A nanobody against an Aminicenantes cytotoxin

The starting design is a 117-residue nanobody that sits against a helix and a neighbouring strand of a cytotoxin from unclassified Candidatus Aminicenantes. All structures and binding effects here are computed rather than measured, and may be mistaken.

Target: MRSKEPLKLTLTERFKKSALELGPEERAKLKKQIGLLAADPRHPSLRVKKIKGTGSIFEARVDRDIRFTFEFGGRYEIILRVVGPHDPTLKKP

Starting nanobody: QVQLQESGGGLVQPGGSLRLSCAASGSSVSSAMVGWYRQAPGKQREPVAISYTDSPPEYAEPVKGRFTISRDNAQNKVYLQMNSLKPEDTAVYYCWLYDENIGYASWGQGTQVTVSS

Numbering is sequential along each chain, with no antibody scheme. The binder's Met33, Trp96, Tyr98, Ala105 and Trp107 cover the target helix around Gly35, Ala38 and Ala39, while the CDR3 backbone pairs with the strand at target Leu9. This design is the first incumbent, and it stays until a variant beats it.

The first variant changes Tyr52 to Trp and Gly103 to Val. The tyrosine rests on target Lys32, and the glycine makes the backbone bond to target Leu9. Predicted binding strength seems lower than the incumbent's. That bond survives and Trp52 reaches target Leu36, but binder Met33 loses the same leucine, so the larger ring may simply displace a neighbour.

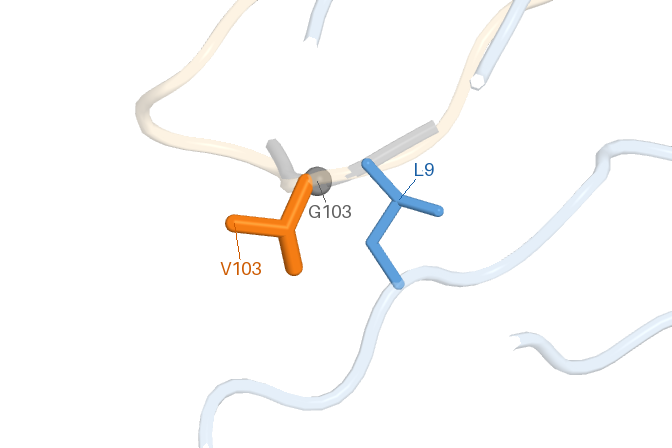
Gly103 to Val beside target Leu9, with the old side chain gray, the new one orange and the target blue. Throughout, dashed lines are the polar contacts of just the one model drawn; the text counts only contacts that most of the models share.

Next come Met33 to Val, Tyr98 to Ser and Ala105 to Val, all at positions touching the target helix. The predicted call is sharply reduced binding. No reliable pose emerges, possibly because shrinking two large side chains uncovers target Gly35.

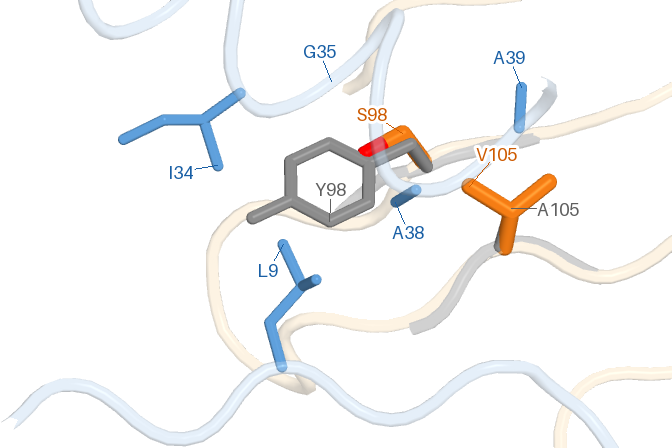
Ala105 to Val and Tyr98 to Ser, laid onto the incumbent's pose near target Gly35, Ala38 and Ala39.

Glu100 to His replaces a residue that forms a salt bridge with target Lys31. In the model, this variant performs worse than the incumbent. Histidine still touches the lysine, but probably cannot repay the lost charge pairing.

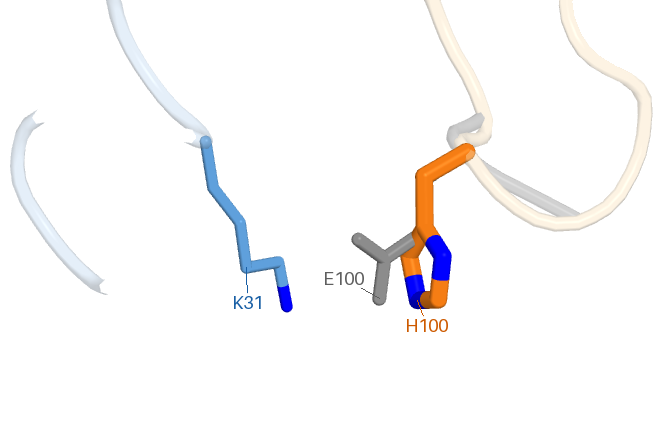
Glu100 to His beside target Lys31.

Ser55 to Phe and Tyr104 to Leu arrive together. The serine hydrogen-bonds to target Lys32, and the tyrosine leans on target Pro6. The modelled complex appears more stable, and both changes carry forward. Leu104 keeps the proline contact, while Phe55 spreads over target Ala28, Lys29 and Lys32 as the pose shifts. Lysine's long hydrocarbon stem plausibly suits an aromatic ring, though either change could supply the gain.

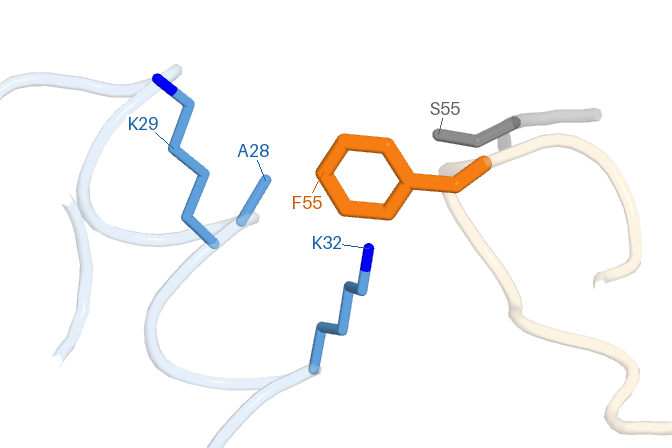
Ser55 to Phe beside target Ala28, Lys29 and Lys32.

Another variant combines Phe55 to Arg, Glu100 to Arg and Ala105 to Met. The old residues respectively cover that lysine-rich patch, pair with target Lys31 and share a backbone bond with target Leu7. The prediction is a large loss in affinity. The binder finds no convincing placement, perhaps because the target's lysines repel the arginines.

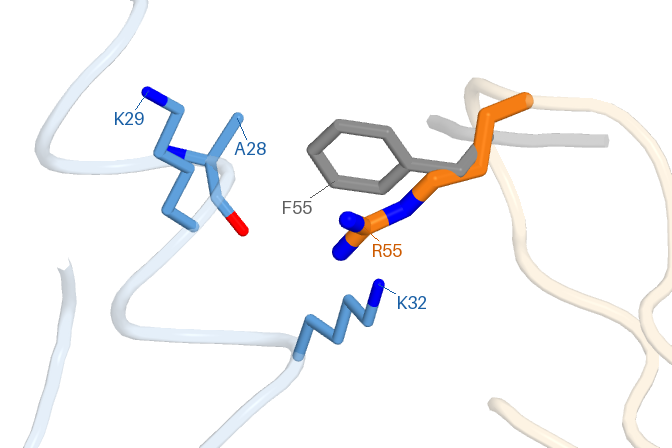
Phe55 to Arg, laid onto the incumbent's pose near target Ala28, Lys29 and Lys32.

Met33 to Gln, Phe55 to Gly and Leu104 to Tyr follow. Met33 touches target Gly35 and Leu36, Phe55 the lysine-rich patch, and Leu104 target Pro6. Computed binding strength seems far lower. Gln33 hydrogen-bonds to the backbone of target Lys32 and Tyr104 keeps the proline, but Gly55 holds nothing steadily and the bond to target Leu7 disappears. Lost nonpolar packing is a likely contributor.

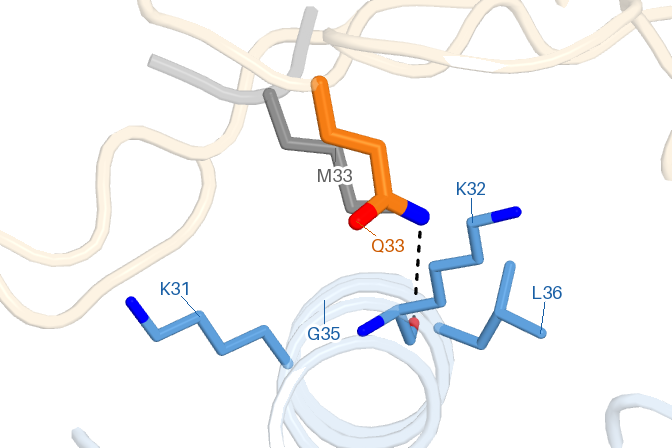
Met33 to Gln beside target Lys32, Gly35 and Leu36.

Gly103 to Glu adds a side chain where only the backbone meets target Leu9. The predicted call is reduced binding. Glutamate keeps that bond, touches target Leu11 and forms a salt bridge with target Lys16, so the contacts do not explain the loss.

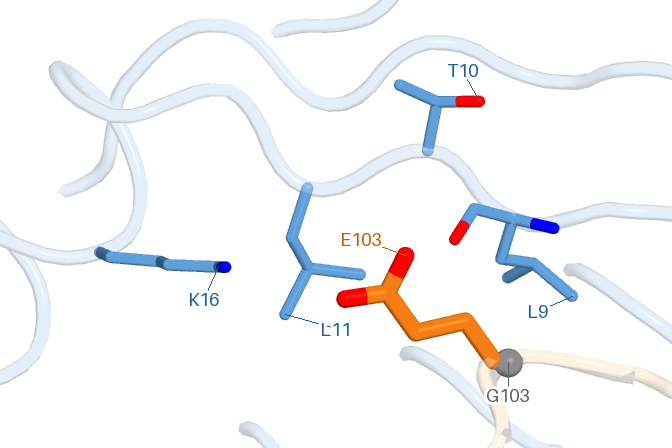
Gly103 to Glu beside target Leu9, Leu11 and Lys16.

Tyr52 to Trp, Tyr98 to Gln and Ala105 to Leu are tried together. Tyr52 touches target Lys32, Tyr98 covers target Leu9, Ile34 and Gly35, and Ala105 bonds to target Leu7. This variant is predicted to perform far worse. It has no dependable pose, and removing the ring between strand and helix may be part of the reason.

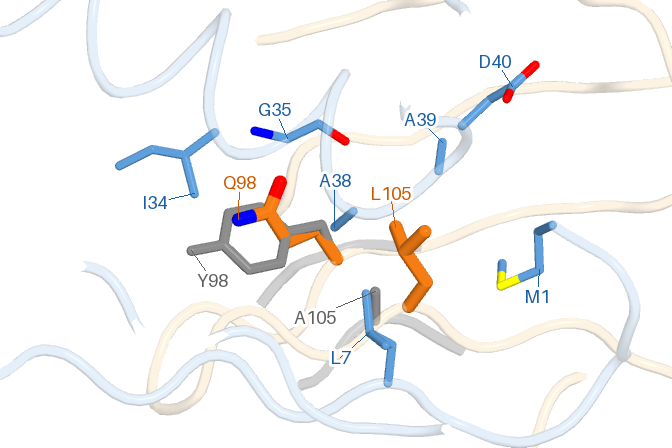
Tyr98 to Gln and Ala105 to Leu, laid onto the incumbent's pose near target Leu7, Ile34, Gly35 and Ala38.

Ile50 to Lys alters a residue that only grazes target Leu36. The modelled complex appears less stable. Lysine makes fuller contact with the leucine, but binder Trp107 loses target Ala39. Placing a charge beside a nonpolar side chain may cost more than the contact returns.

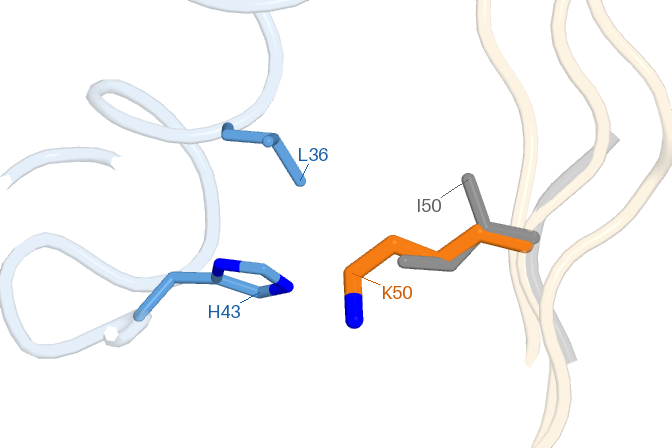
Ile50 to Lys with target Leu36 and His43.

Trp96 to Phe trims a ring lying on target Gly35, Ala38 and Ala39. The prediction is a gain in affinity, and Phe96 joins the incumbent. It keeps both alanines, while binder Tyr98 and Ala105 reach target Ala38 and binder Ile102 gains a backbone hydrogen bond to target Lys8. The smaller ring probably lets its neighbours settle closer.

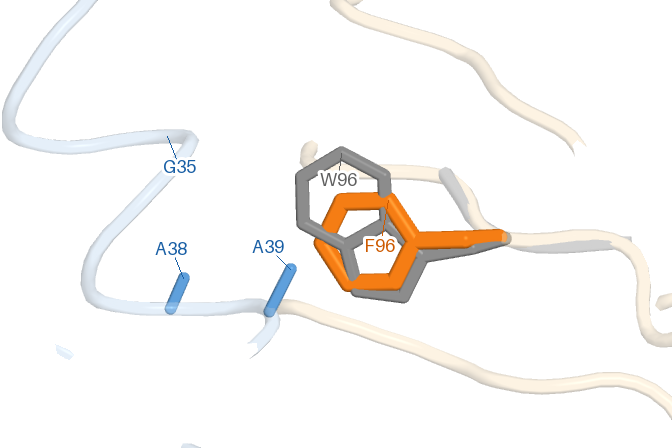
Trp96 to Phe beside target Gly35, Ala38 and Ala39.

Next are Tyr98 to Phe and Leu104 to Phe. The tyrosine spans strand and helix, and the leucine touches target Pro6 and Lys8. Predicted binding strength seems lower. Phe98 keeps the tyrosine's contacts, whereas Phe104 and binder Ile102 both lose their hold on target Lys8, which makes position 104 the likelier cause.

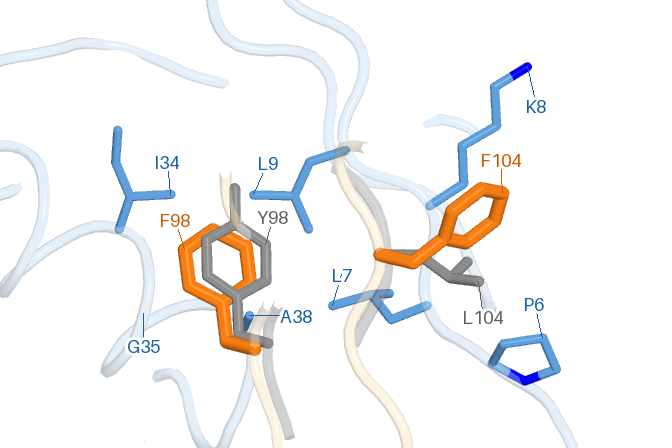
Tyr98 to Phe and Leu104 to Phe with target Pro6, Lys8, Leu9 and Ile34.

Phe96 to Trp and Glu100 to Asp alter the residues on the target's two alanines and its Lys31, respectively. The predicted call is weaker binding. Aspartate keeps the salt bridge, but binder Tyr98 and Ala105 lose target Ala38, consistent with tryptophan crowding them again.

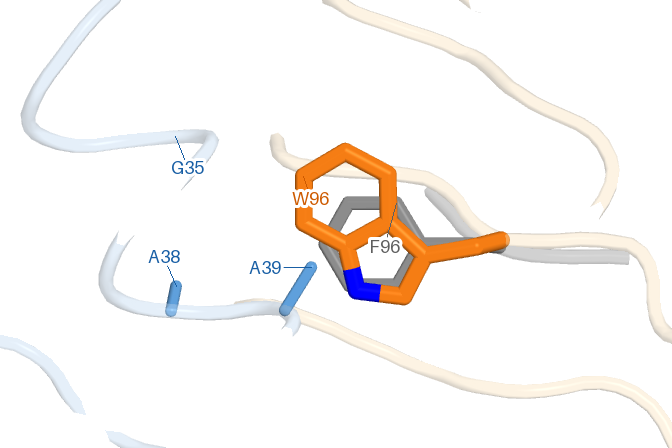
Phe96 to Trp beside target Gly35, Ala38 and Ala39.

Asp54 to Arg comes with Phe96 to Val. The aspartate pairs with target Lys31, and the ring covers target Ala38 and Ala39. In the model, the variant performs worse. Arg54 only brushes target Ala28, and Val96 scarcely reaches target Ala39. The lost salt bridge and thinner packing could both matter.

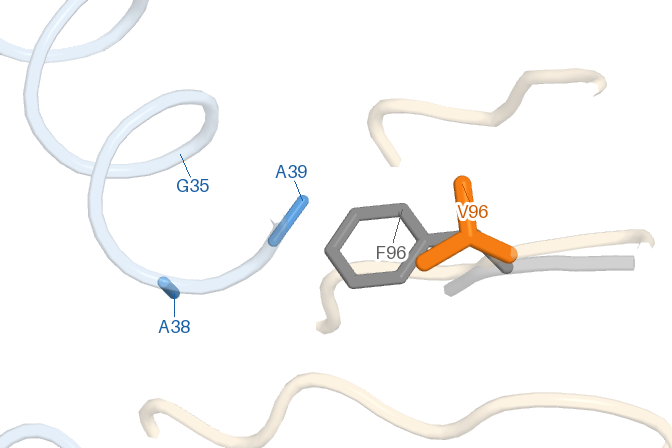
Phe96 to Val beside target Gly35, Ala38 and Ala39.

The next variant combines Tyr98 to Phe, Glu100 to His and Gly103 to Lys. The old residues supply the ring between strand and helix, a salt bridge to target Lys31 and the backbone bond to target Leu9. The modelled complex appears more stable, and all three carry forward. Phe98 keeps its contacts, His100 rests on target Lys31, and binder Glu58 gains a hydrogen bond to target His43. Lys103 retains the backbone bond and lies along target Leu9, Leu11 and Ile34. That packing may outweigh the histidine, which was unfavorable alone earlier, but no variant isolates the lysine.

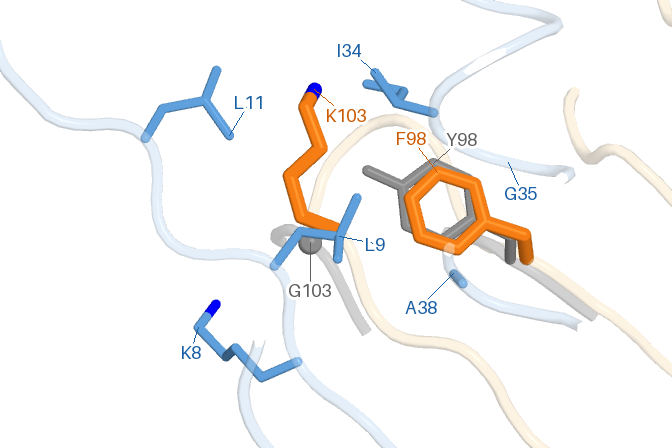
Tyr98 to Phe and Gly103 to Lys with target Leu9, Leu11, Ile34 and Ala38.

Thr53 to Glu replaces a hydrogen-bond partner of target Lys31. The prediction is essentially no change in affinity, so the incumbent stays. Glutamate hardly meets the lysine, but binder Tyr37 gains a hydrogen bond to target Asp40, which may compensate.

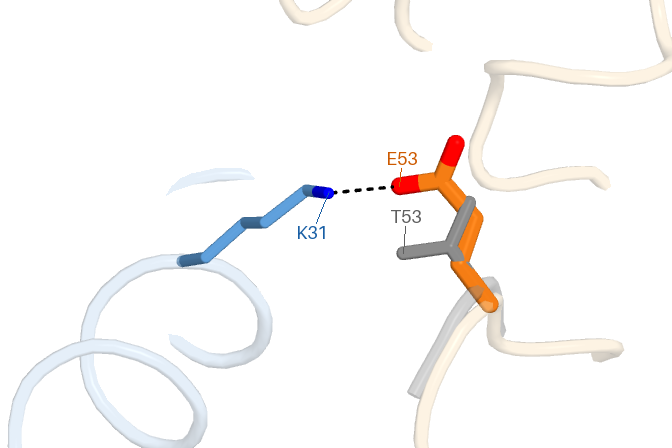
Thr53 to Glu beside target Lys31.

Glu58 to Gly and Phe98 to Gln replace the partner of target His43 and the ring over target Leu9, Ile34, Gly35 and Ala38. Computed binding strength seems far lower. With no trustworthy pose to inspect, either loss could be responsible.

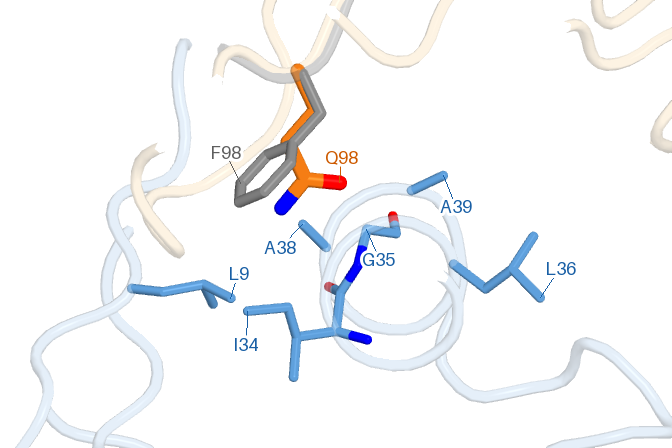
Phe98 to Gln, laid onto the incumbent's pose near target Leu9, Ile34, Gly35 and Ala38.

Glu58 to Arg changes the partner of target His43 alone. The predicted call is greatly reduced binding. Arginine makes no lasting contact with the target, suggesting that the hydrogen bond, the negative charge or both matter here.

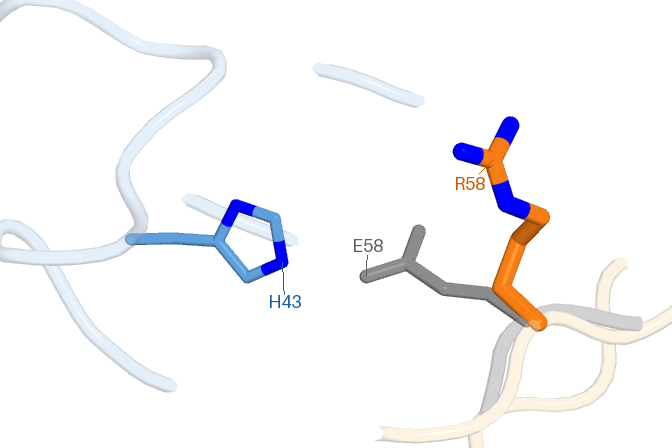
Glu58 to Arg with target His43.

Phe96 to Met puts a flexible chain in place of the ring on target Ala38 and Ala39. The variant is predicted to perform on par with the incumbent, which stays. Methionine touches only the second alanine, but may offer enough nonpolar bulk without crowding.

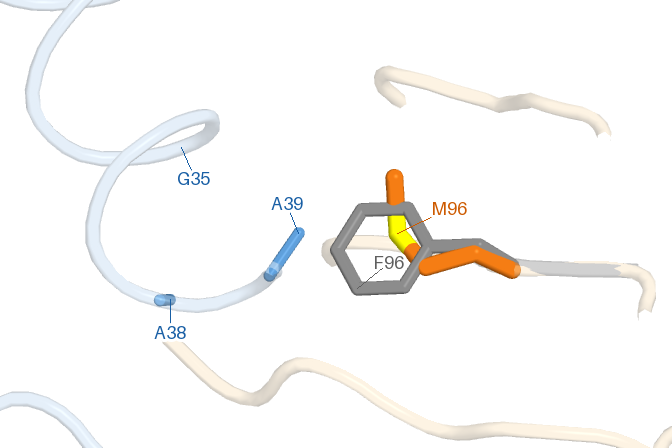
Phe96 to Met beside target Gly35, Ala38 and Ala39.

The best design carries Ser55 to Phe, Trp96 to Phe, Tyr98 to Phe, Glu100 to His, Gly103 to Lys and Tyr104 to Leu. It is predicted to bind far better than the start, with a confidently modelled interface.

Final nanobody: QVQLQESGGGLVQPGGSLRLSCAASGSSVSSAMVGWYRQAPGKQREPVAISYTDFPPEYAEPVKGRFTISRDNAQNKVYLQMNSLKPEDTAVYYCFLFDHNIKLASWGQGTQVTVSS

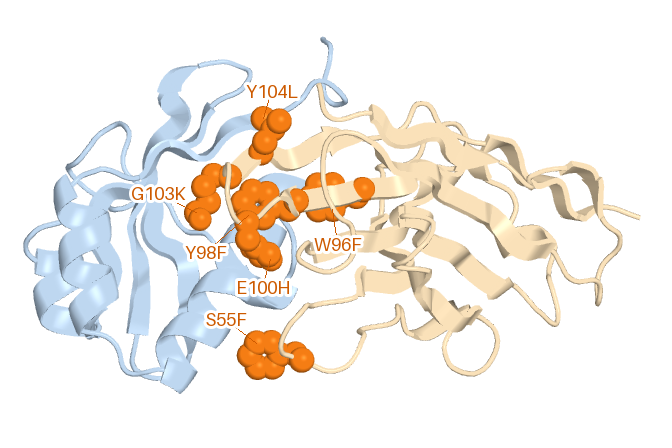
The whole final complex, with the target pale blue, the binder pale orange and the changed side chains as orange spheres.

The predictions favor nonpolar cover of the right size over target Gly35, Ala38 and Ala39. Binder position 96 prefers phenylalanine or methionine to tryptophan, and 98 appears to need an aromatic ring: every variant without one loses its pose, though each carries other changes too. Along the target strand, the favored design keeps backbone bonds from positions 103 and 105, with lysine at 103, leucine at 104 and alanine at 105.

Around this core, the predictions favor phenylalanine at binder position 55 against the target's lysine stems, aspartate at 54 facing target Lys31, and glutamate at 58 facing target His43. They argue against arginine at 58, lysine at 50 and glutamate at 103, and, less directly, against arginines near the target's lysines or extra bulk at 52 and 105.